# Reviewing a nanobody against Pseudomonas profilin

Target, profilin from Pseudomonas: MSWQAYVDNNLVGTGFVSQGAILGLDGSTWASSPGLCIAPDQIKPVADGLAGILDLGELLKKGLTVNFKKYLVVSPPDSKIITGRGYGDGIVITKTKHSIIVGFHYDSMAPGKCASAVEKLADELIELGY

Starting nanobody, numbered sequentially along the chain: EVQLVESGGGVVQPGGSLRLSCAASGSIFSLHGAAWYRQAPGKQRELVALISSNGRSNSADSVKGRFTISRVNAKDTVYLQMNSLRPEDTALYYCYMQDPQGGEVANYWGQGTLVTVSS

Structure prediction before any mutation:
Amino acid sequence: MSWQAYVDNNLVGTGFVSQGAILGLDGSTWASSPGLCIAPDQIKPVADGLAGILDLGELLKKGLTVNFKKYLVVSPPDSKIITGRGYGDGIVITKTKHSIIVGFHYDSMAPGKCASAVEKLADELIELGY
Amino acid sequence: EVQLVESGGGVVQPGGSLRLSCAASGSIFSLHGAAWYRQAPGKQRELVALISSNGRSNSADSVKGRFTISRVNAKDTVYLQMNSLRPEDTALYYCYMQDPQGGEVANYWGQGTLVTVSS
């Protein structure tokens, strides 16, 4: 299964994720929904923070800019999954051994179901050795 | 193989303008997204501007209102229009492109073009 198939089927295809992406730990994009553009510098610090290489405290306090929008982080500081709130949508970020998974959802979607879809894909990739 | 070639750099006086170009060579390019980065001597690389496949764009606060990223899909080319240049804009400017290739995205970096703003 290709990286794009994971995004299309296991994220967006659930109906709980409006757009998604899978990135390498260096921030390079492996797969992405149309219309997203996530630059490496937007996402690599998040991955480094989740890996314990960087302190997430300033990131959580300042929020994060991903794609074209700023998100206020609303997840606990010690969470393995970062959730953020933007105007009209939300973002969910987690990492696997070798990748970063990002899911977006509209305000009309259930944020918890978006987070569950992202976590399920992360678990699947980890089981495959990614 | 795709190679990114930047051009348009040079020496310009403060207040001047430059237009940087980044062209992809080789196979047909399907731009998913593109960006310009810069790195001044002794500084960390920074994102300058970002543009998506649908033409949505944004610029860093330090250059907002002065620099504009654009794209011409028919030429597989991305531009950075740089106006009201200042000495602090002196840097090596890199382009970055995302090219979907079937089931995954290829990420390309250029070698850079030098911009020097001095009197």
């Amino acid at each position: 299964m290709s990286w794009q198939a994971y995004v299309d089927n296991n994220l967006v295809g659930t109906g709980f994720v409006s757009q998604g992406a899978i990135l390498g730990l260096d921030g390079s994009t492996w797969a992405s929904s149309p219309g997203l553009c996530i630059a490496p510098d937007q996402i690599k610090p998040v991955a480094d923070g989740l890996a314990g290489i960087l302190d997430l405290g300033e990131l959580l306090k300042k929020g994060l800019t991903v794609n074209f929008k700023k998100y206020l982080v609303v997840s606990p500081p010690d969470s393995k999954i970062i959730t953020g709130r933007g105007y009209g949508d939300g973002i969910v970020i987690t990492k696997t051994k070798h990748s970063i998974i990002v899911g977006f959802h509209y305000d009309s979607m259930a944020p918890g179901k978006c987070a569950s879809a992202v976590e399920k894909l992360a678990d699947e990739l980890i089981e495959l050795g990614y | 193989e795709v190679q990114l070639v930047e051009s348009g750099g040079g020496v310009v006086q403060p207040g001047g303008s430059l237009r940087l170009s980044c062209a992809a060579s080789g196979s047909i390019f399907s731009l998913h997204g593109a960006a310009w980065y810069r790195q001044a001597p002794g500084k960390q690389r920074e994102l300058v501007a970002l543009i998506s496949s649908n033409g949505r764009s944004n610029s860093a606060d330090s250059v907002k209102g002065r620099f504009t990223i654009s794209r011409v899909n028919a030429k597989d080319t991305v531009y950075l229009q740089m106006n009201s240049l200042r000495p602090e804009d002196t840097a090596l400017y890199y382009c970055y492109m995302q090219d979907p290739q079937g089931g995954e995205v290829a990420n390309y970096w250029g070698q850079g073009t030098l911009v020097t703003v001095s009197s």

Every structure and binding outcome described here comes from computation, not experiment.

## P100→Q and V105→I

P100→Q with V105→I: a far better predicted binder. In CDR3, Q100 hydrogen bonds to target Q4, where proline had no lasting contact. V105 rested on target T29 and W30, whereas I105 covers T29, A31 and S32 and makes a backbone-to-backbone hydrogen bond with W30. Binder S53 also gains a bond to the target G35 backbone. The added amide and the larger hydrophobic side chain may both help. This design becomes the parent sequence.

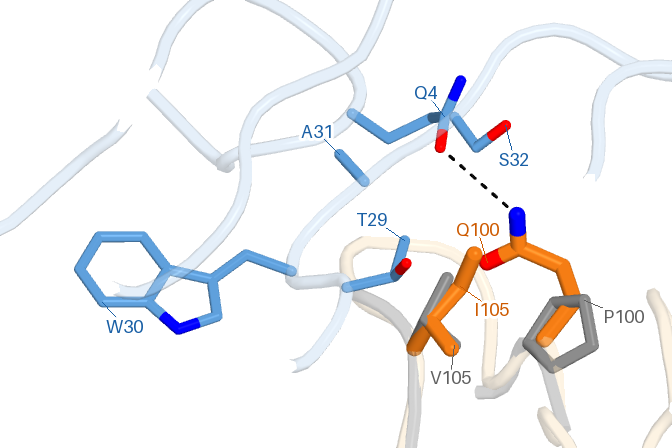
P100→Q and V105→I, with old side chains gray, new ones orange, and target Q4, T29, W30, A31 and S32 blue. These views use one predicted model apiece and draw its polar contacts as dashes; the description keeps to bonds found in a majority of the models.

## S57→G, N58→S and N107→V

The predicted outcome of S57→G, N58→S and N107→V is a much less stable complex. In CDR2, G57 drops a faint contact with target F68, while S58 still leans on that ring. Valine in CDR3 cannot replace N107's hydrogen bond to the target T29 backbone, a plausible cost. Binder Q98 and Q100 also lose bonds, although H32 gains one. The parent sequence stays.

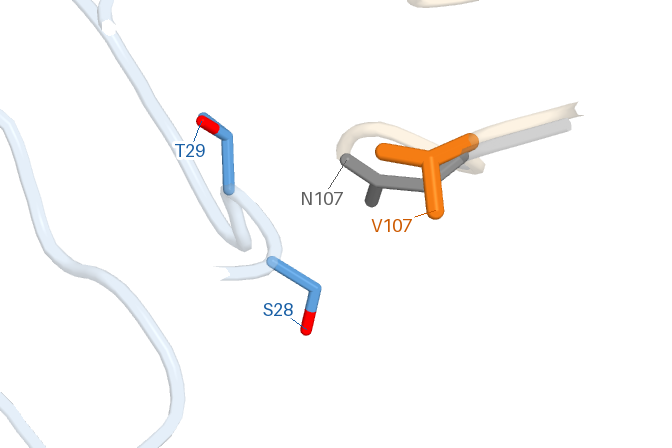
N107→V beside target S28 and T29.

## G103→T and E104→P

After G103→T and E104→P, the binder is expected to lose affinity relative to the parent sequence. In CDR3, G103 bonded through its backbone to target W3 and Q4. T103 meets target S2 and bonds to the W3 backbone, but loses Q4. Binder P104 fits more closely against target W3 and W30 than glutamate did, yet both changes restrict the backbone, which may outweigh that gain.

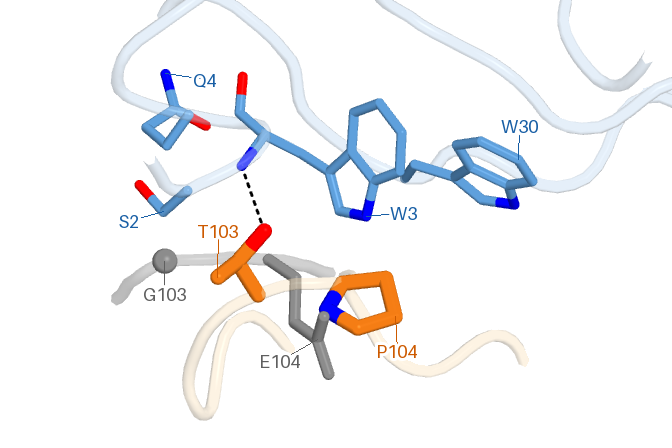
G103→T and E104→P with target S2, W3, Q4 and W30.

## S57→R and N107→Y

S57→R with N107→Y: a far worse binder in the prediction. R57 finds no stable partner. Y107 hydrogen bonds to target S28 but gives up the T29 backbone. Farther away, binder H32 loses its bonds to target S32 and L36, and binder S53 its bond to target G35, suggesting that the bulkier residues disturb the wider fit.

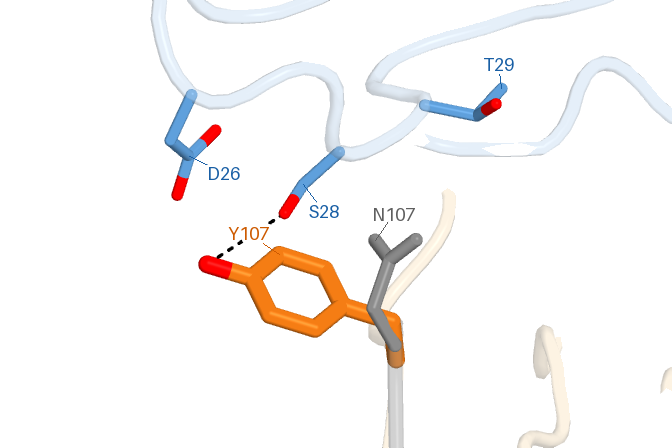
N107→Y near target D26, S28 and T29.

## S57→D, I105→T and N107→R

Together, S57→D, I105→T and N107→R are predicted to destabilize the complex severely. The binder cannot be placed reliably, so its new contacts are unknown. Making position 105 polar and replacing the amide at 107 could undermine CDR3's hold on target S28 through S32.

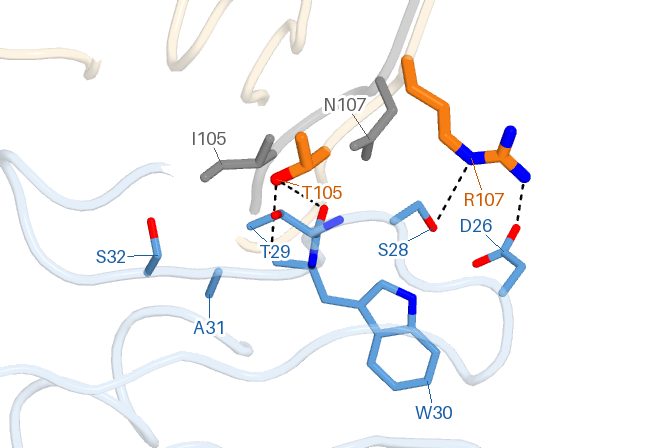
I105→T and N107→R with target D26 and S28 through S32.

## S53→Y, N54→S and Y96→L

After S53→Y, N54→S and Y96→L, computed affinity falls far below that of the parent sequence. In CDR2, S53 bonded to the target G35 backbone and N54 grazed the same residue, while Y96 in CDR3 lay against target P40. No dependable model of the new complex emerges to show which replacement matters.

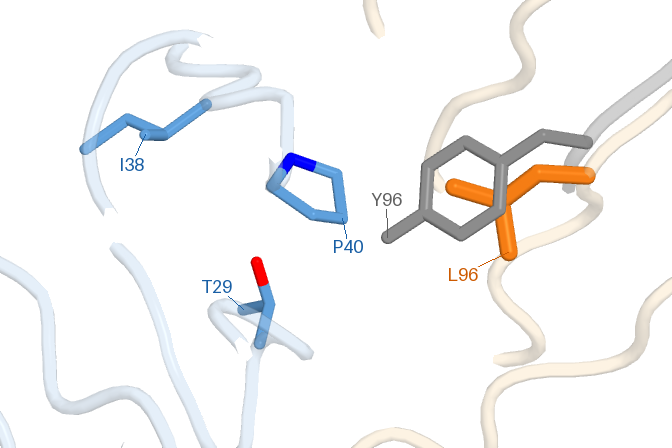
Y96→L with target T29, I38 and P40.

## I51→T and G103→V

I51→T with G103→V: a worse predicted binder. Position 51 in CDR2 stays at the margin of the interface. V103 contacts target S2 but lacks glycine's backbone bonds to W3 and Q4, and binder Q100 also loses its bond to target Q4. As with threonine, a branched side chain seems ill suited to position 103.

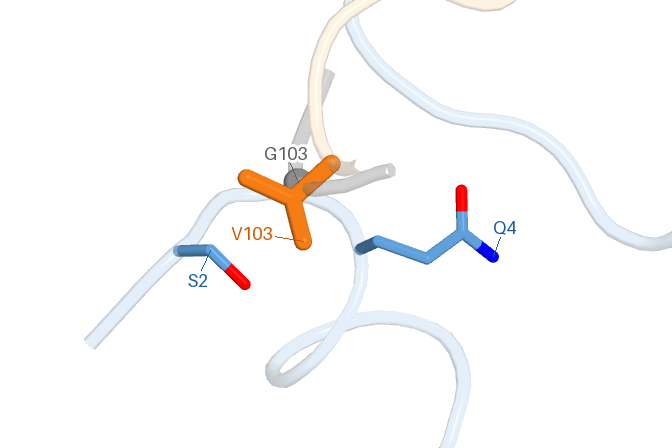
G103→V beside target S2 and Q4.

## H32→Y, G33→Q and N58→E

The modelled outcome of H32→Y, G33→Q and N58→E is a more stable complex. In CDR1, G33 only brushed target C37. Q33 lies against target P34 and C37 and hydrogen bonds to S32 and the backbones of G35 and L36, so its amide appears well matched to this loop. Y32 trades histidine's contacts for a bond to the target S32 backbone, and E58 stays on target F68.

The binder also shifts: its L47, L50 and Y96 gain target N67, G35 and C37 respectively, while its Y37, L47 and S52 lose their packing against target D41, A39 and G35. All three changes enter the parent sequence.

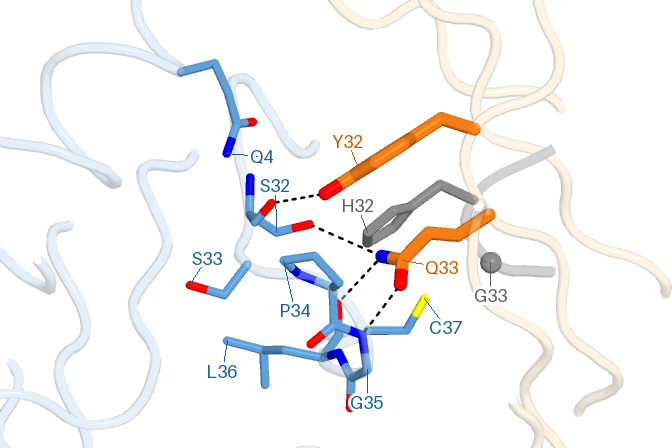
H32→Y and G33→Q with target Q4 and S32 through C37.

## S52→T, R56→K and G102→V

After S52→T, R56→K and G102→V, a large loss in affinity is predicted against the new parent sequence. T52 in CDR2 only skims target G35, and binder positions 56 and 102 have no lasting contact before or after. Binder Q33 loses its bond to target S32, while binder L47 gains target C37. These small differences do not explain so large a drop.

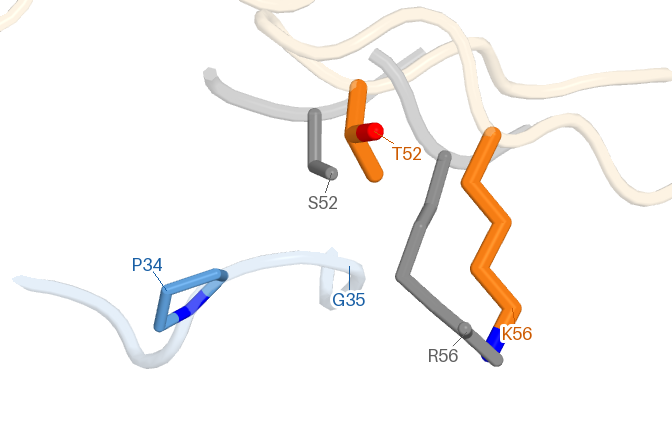
S52→T and R56→K with target P34 and G35.

## Y32→H and S52→T

Y32→H with S52→T: a much worse binder, as modelled. Histidine gives up tyrosine's hydrogen bond to the target S32 backbone, while T52 touches target P34 and G35 as lightly as serine did. The contacts point to binder position 32, where the shorter ring may no longer reach well after the binder's shift.

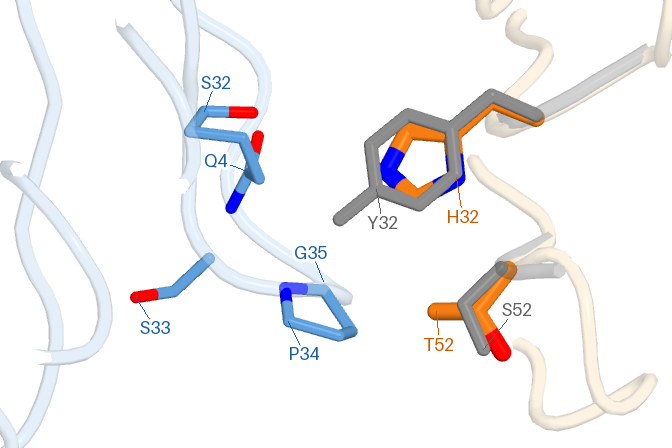
Y32→H and S52→T with target Q4 and S32 through G35.

## Y96→W and G103→T

The computed effect of Y96→W and G103→T is to destabilize the complex greatly. In the parent sequence, Y96 sits against target C37, and G103 now only grazes target S2, W3 and Q4. The new arrangement is too uncertain to read. Crowding by tryptophan and lost loop flexibility are both possible causes.

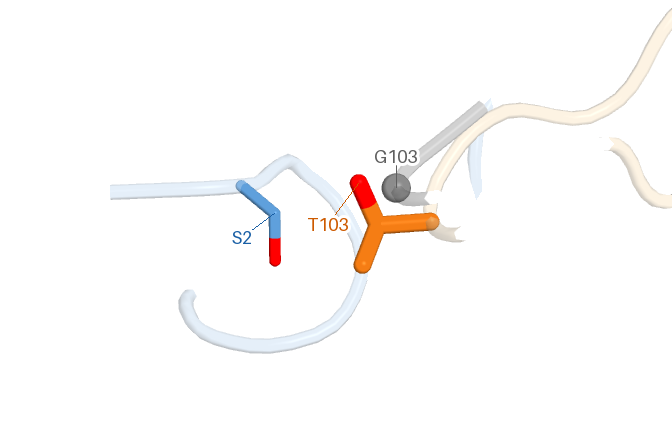
G103→T beside target S2.

## S52→T, G102→V and E104→F

After S52→T, G102→V and E104→F, expected affinity is lower than that of the parent sequence. T52 settles against target P34, but binder Q33 loses that contact. V102 has no steady partner, and F104 only brushes target W3 and W30, so the added hydrophobic surface probably remains largely unburied.

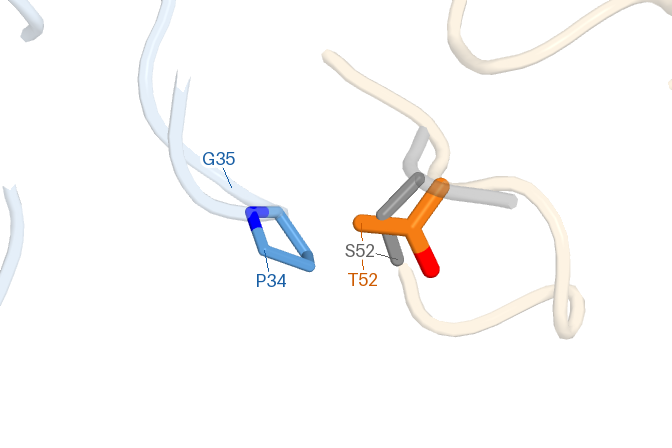
S52→T beside target P34 and G35.

## Y32→V, L50→H and E58→Q

Y32→V, L50→H and E58→Q: a far worse predicted binder. V32 loses the bond to the target S32 backbone, and binder Q33 slips off target P34. In CDR2, H50 keeps leucine's contacts with target G35, C37 and F68 and adds a bond to the G35 backbone, while Q58 remains on target F68. The extra bond apparently cannot offset a looser CDR1 or the possible cost of burying a polar ring.

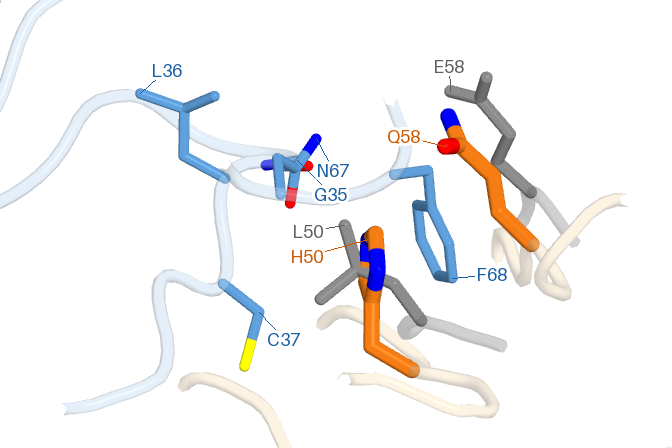
L50→H and E58→Q with target G35, L36, C37, N67 and F68.

## Q33→G, S57→T and E58→N

The predicted outcome of Q33→G, S57→T and E58→N is a strongly destabilized complex. Glycine removes the side chain that bonded to target S32, G35 and L36, and the binder shifts again. T57 stays out of steady contact, while N58 keeps target F68 and adds a bond to the N67 backbone. Losing Q33 is the likeliest cause, although it is not tested alone.

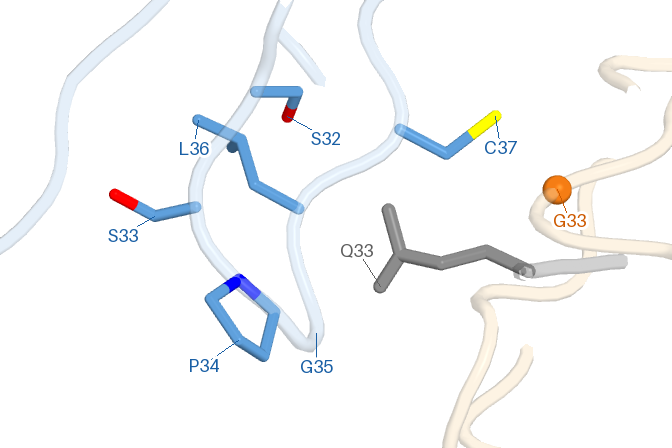
Q33→G with target S32 through C37.

## F29→S, S52→T and E104→V

After F29→S, S52→T and E104→V, the binder is predicted to gain affinity over the parent sequence. E104 hardly reached target W3, whereas V104 nestles against both W3 and W30. T52 closes on target P34, and binder I105 gains packing against target T29. Position 29 in CDR1 has no lasting contact either way. A compact nonpolar group beside the tryptophans is a plausible benefit, but the changes cannot be separated. All three are kept.

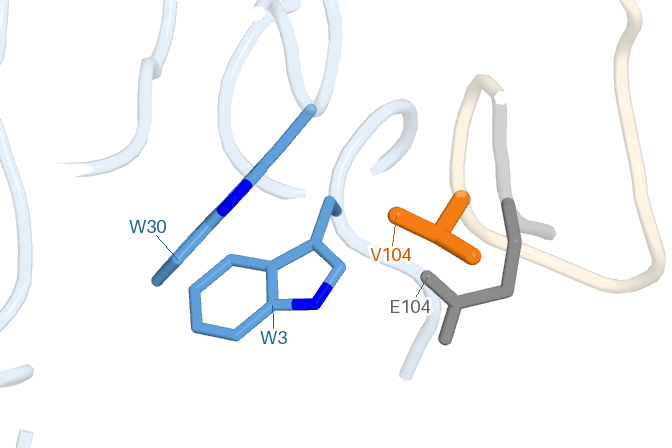
E104→V beside target W3 and W30.

## The design with F29→S, H32→Y, G33→Q, S52→T, N58→E, P100→Q, E104→V and V105→I

The best design overall has a confidently modelled interface and is predicted to bind far better than the starting nanobody.

Final sequence: EVQLVESGGGVVQPGGSLRLSCAASGSISSLYQAAWYRQAPGKQRELVALITSNGRSESADSVKGRFTISRVNAKDTVYLQMNSLRPEDTALYYCYMQDQQGGVIANYWGQGTLVTVSS

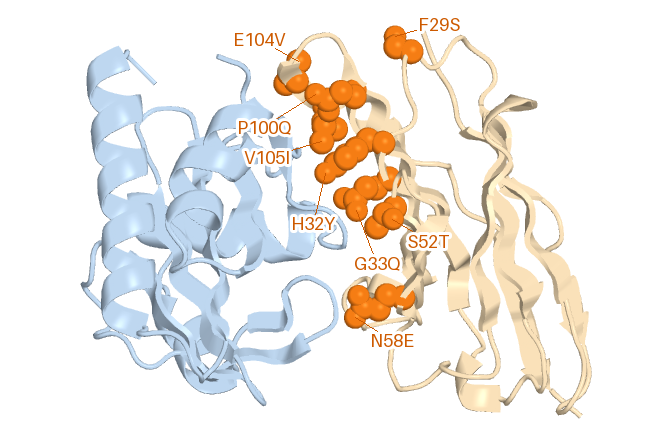
The whole final complex, with profilin pale blue, the binder pale orange and side chains that differ from the start as orange spheres.

The predictions favor a binder that follows target S28 through P40, pairing hydrogen bonds to its backbone with close packing. Since every design combines changes, preferences at single positions remain inferences.

In CDR1, they favor Y32 reaching the target S32 backbone and the long amide of Q33 bonding along the adjacent loop. In CDR3, they favor flexible G103 beside target W3, compact nonpolar V104 and I105 around target W30, the small amide of N107 at target T29, and Y96 against target C37. Binder L47 and L50 supply nonpolar contact around target F68, which every residue tried at binder position 58 also reaches. Framework Y37, Q44, R45 and W109 extend the interface over target C37 through D41.

The changes to avoid are branched residues at binder position 103, smaller ones at 32 or 33, and the tested replacements of Y96 and N107. Every change to binder S57 also accompanies a large predicted loss, though always alongside the replacement of a better-connected residue. T52 appears in both better and worse designs, so its own value is unsettled. Extra contacts alone are a poor guide: several designs add one while giving up an established bond to the target backbone, and are predicted to bind less well.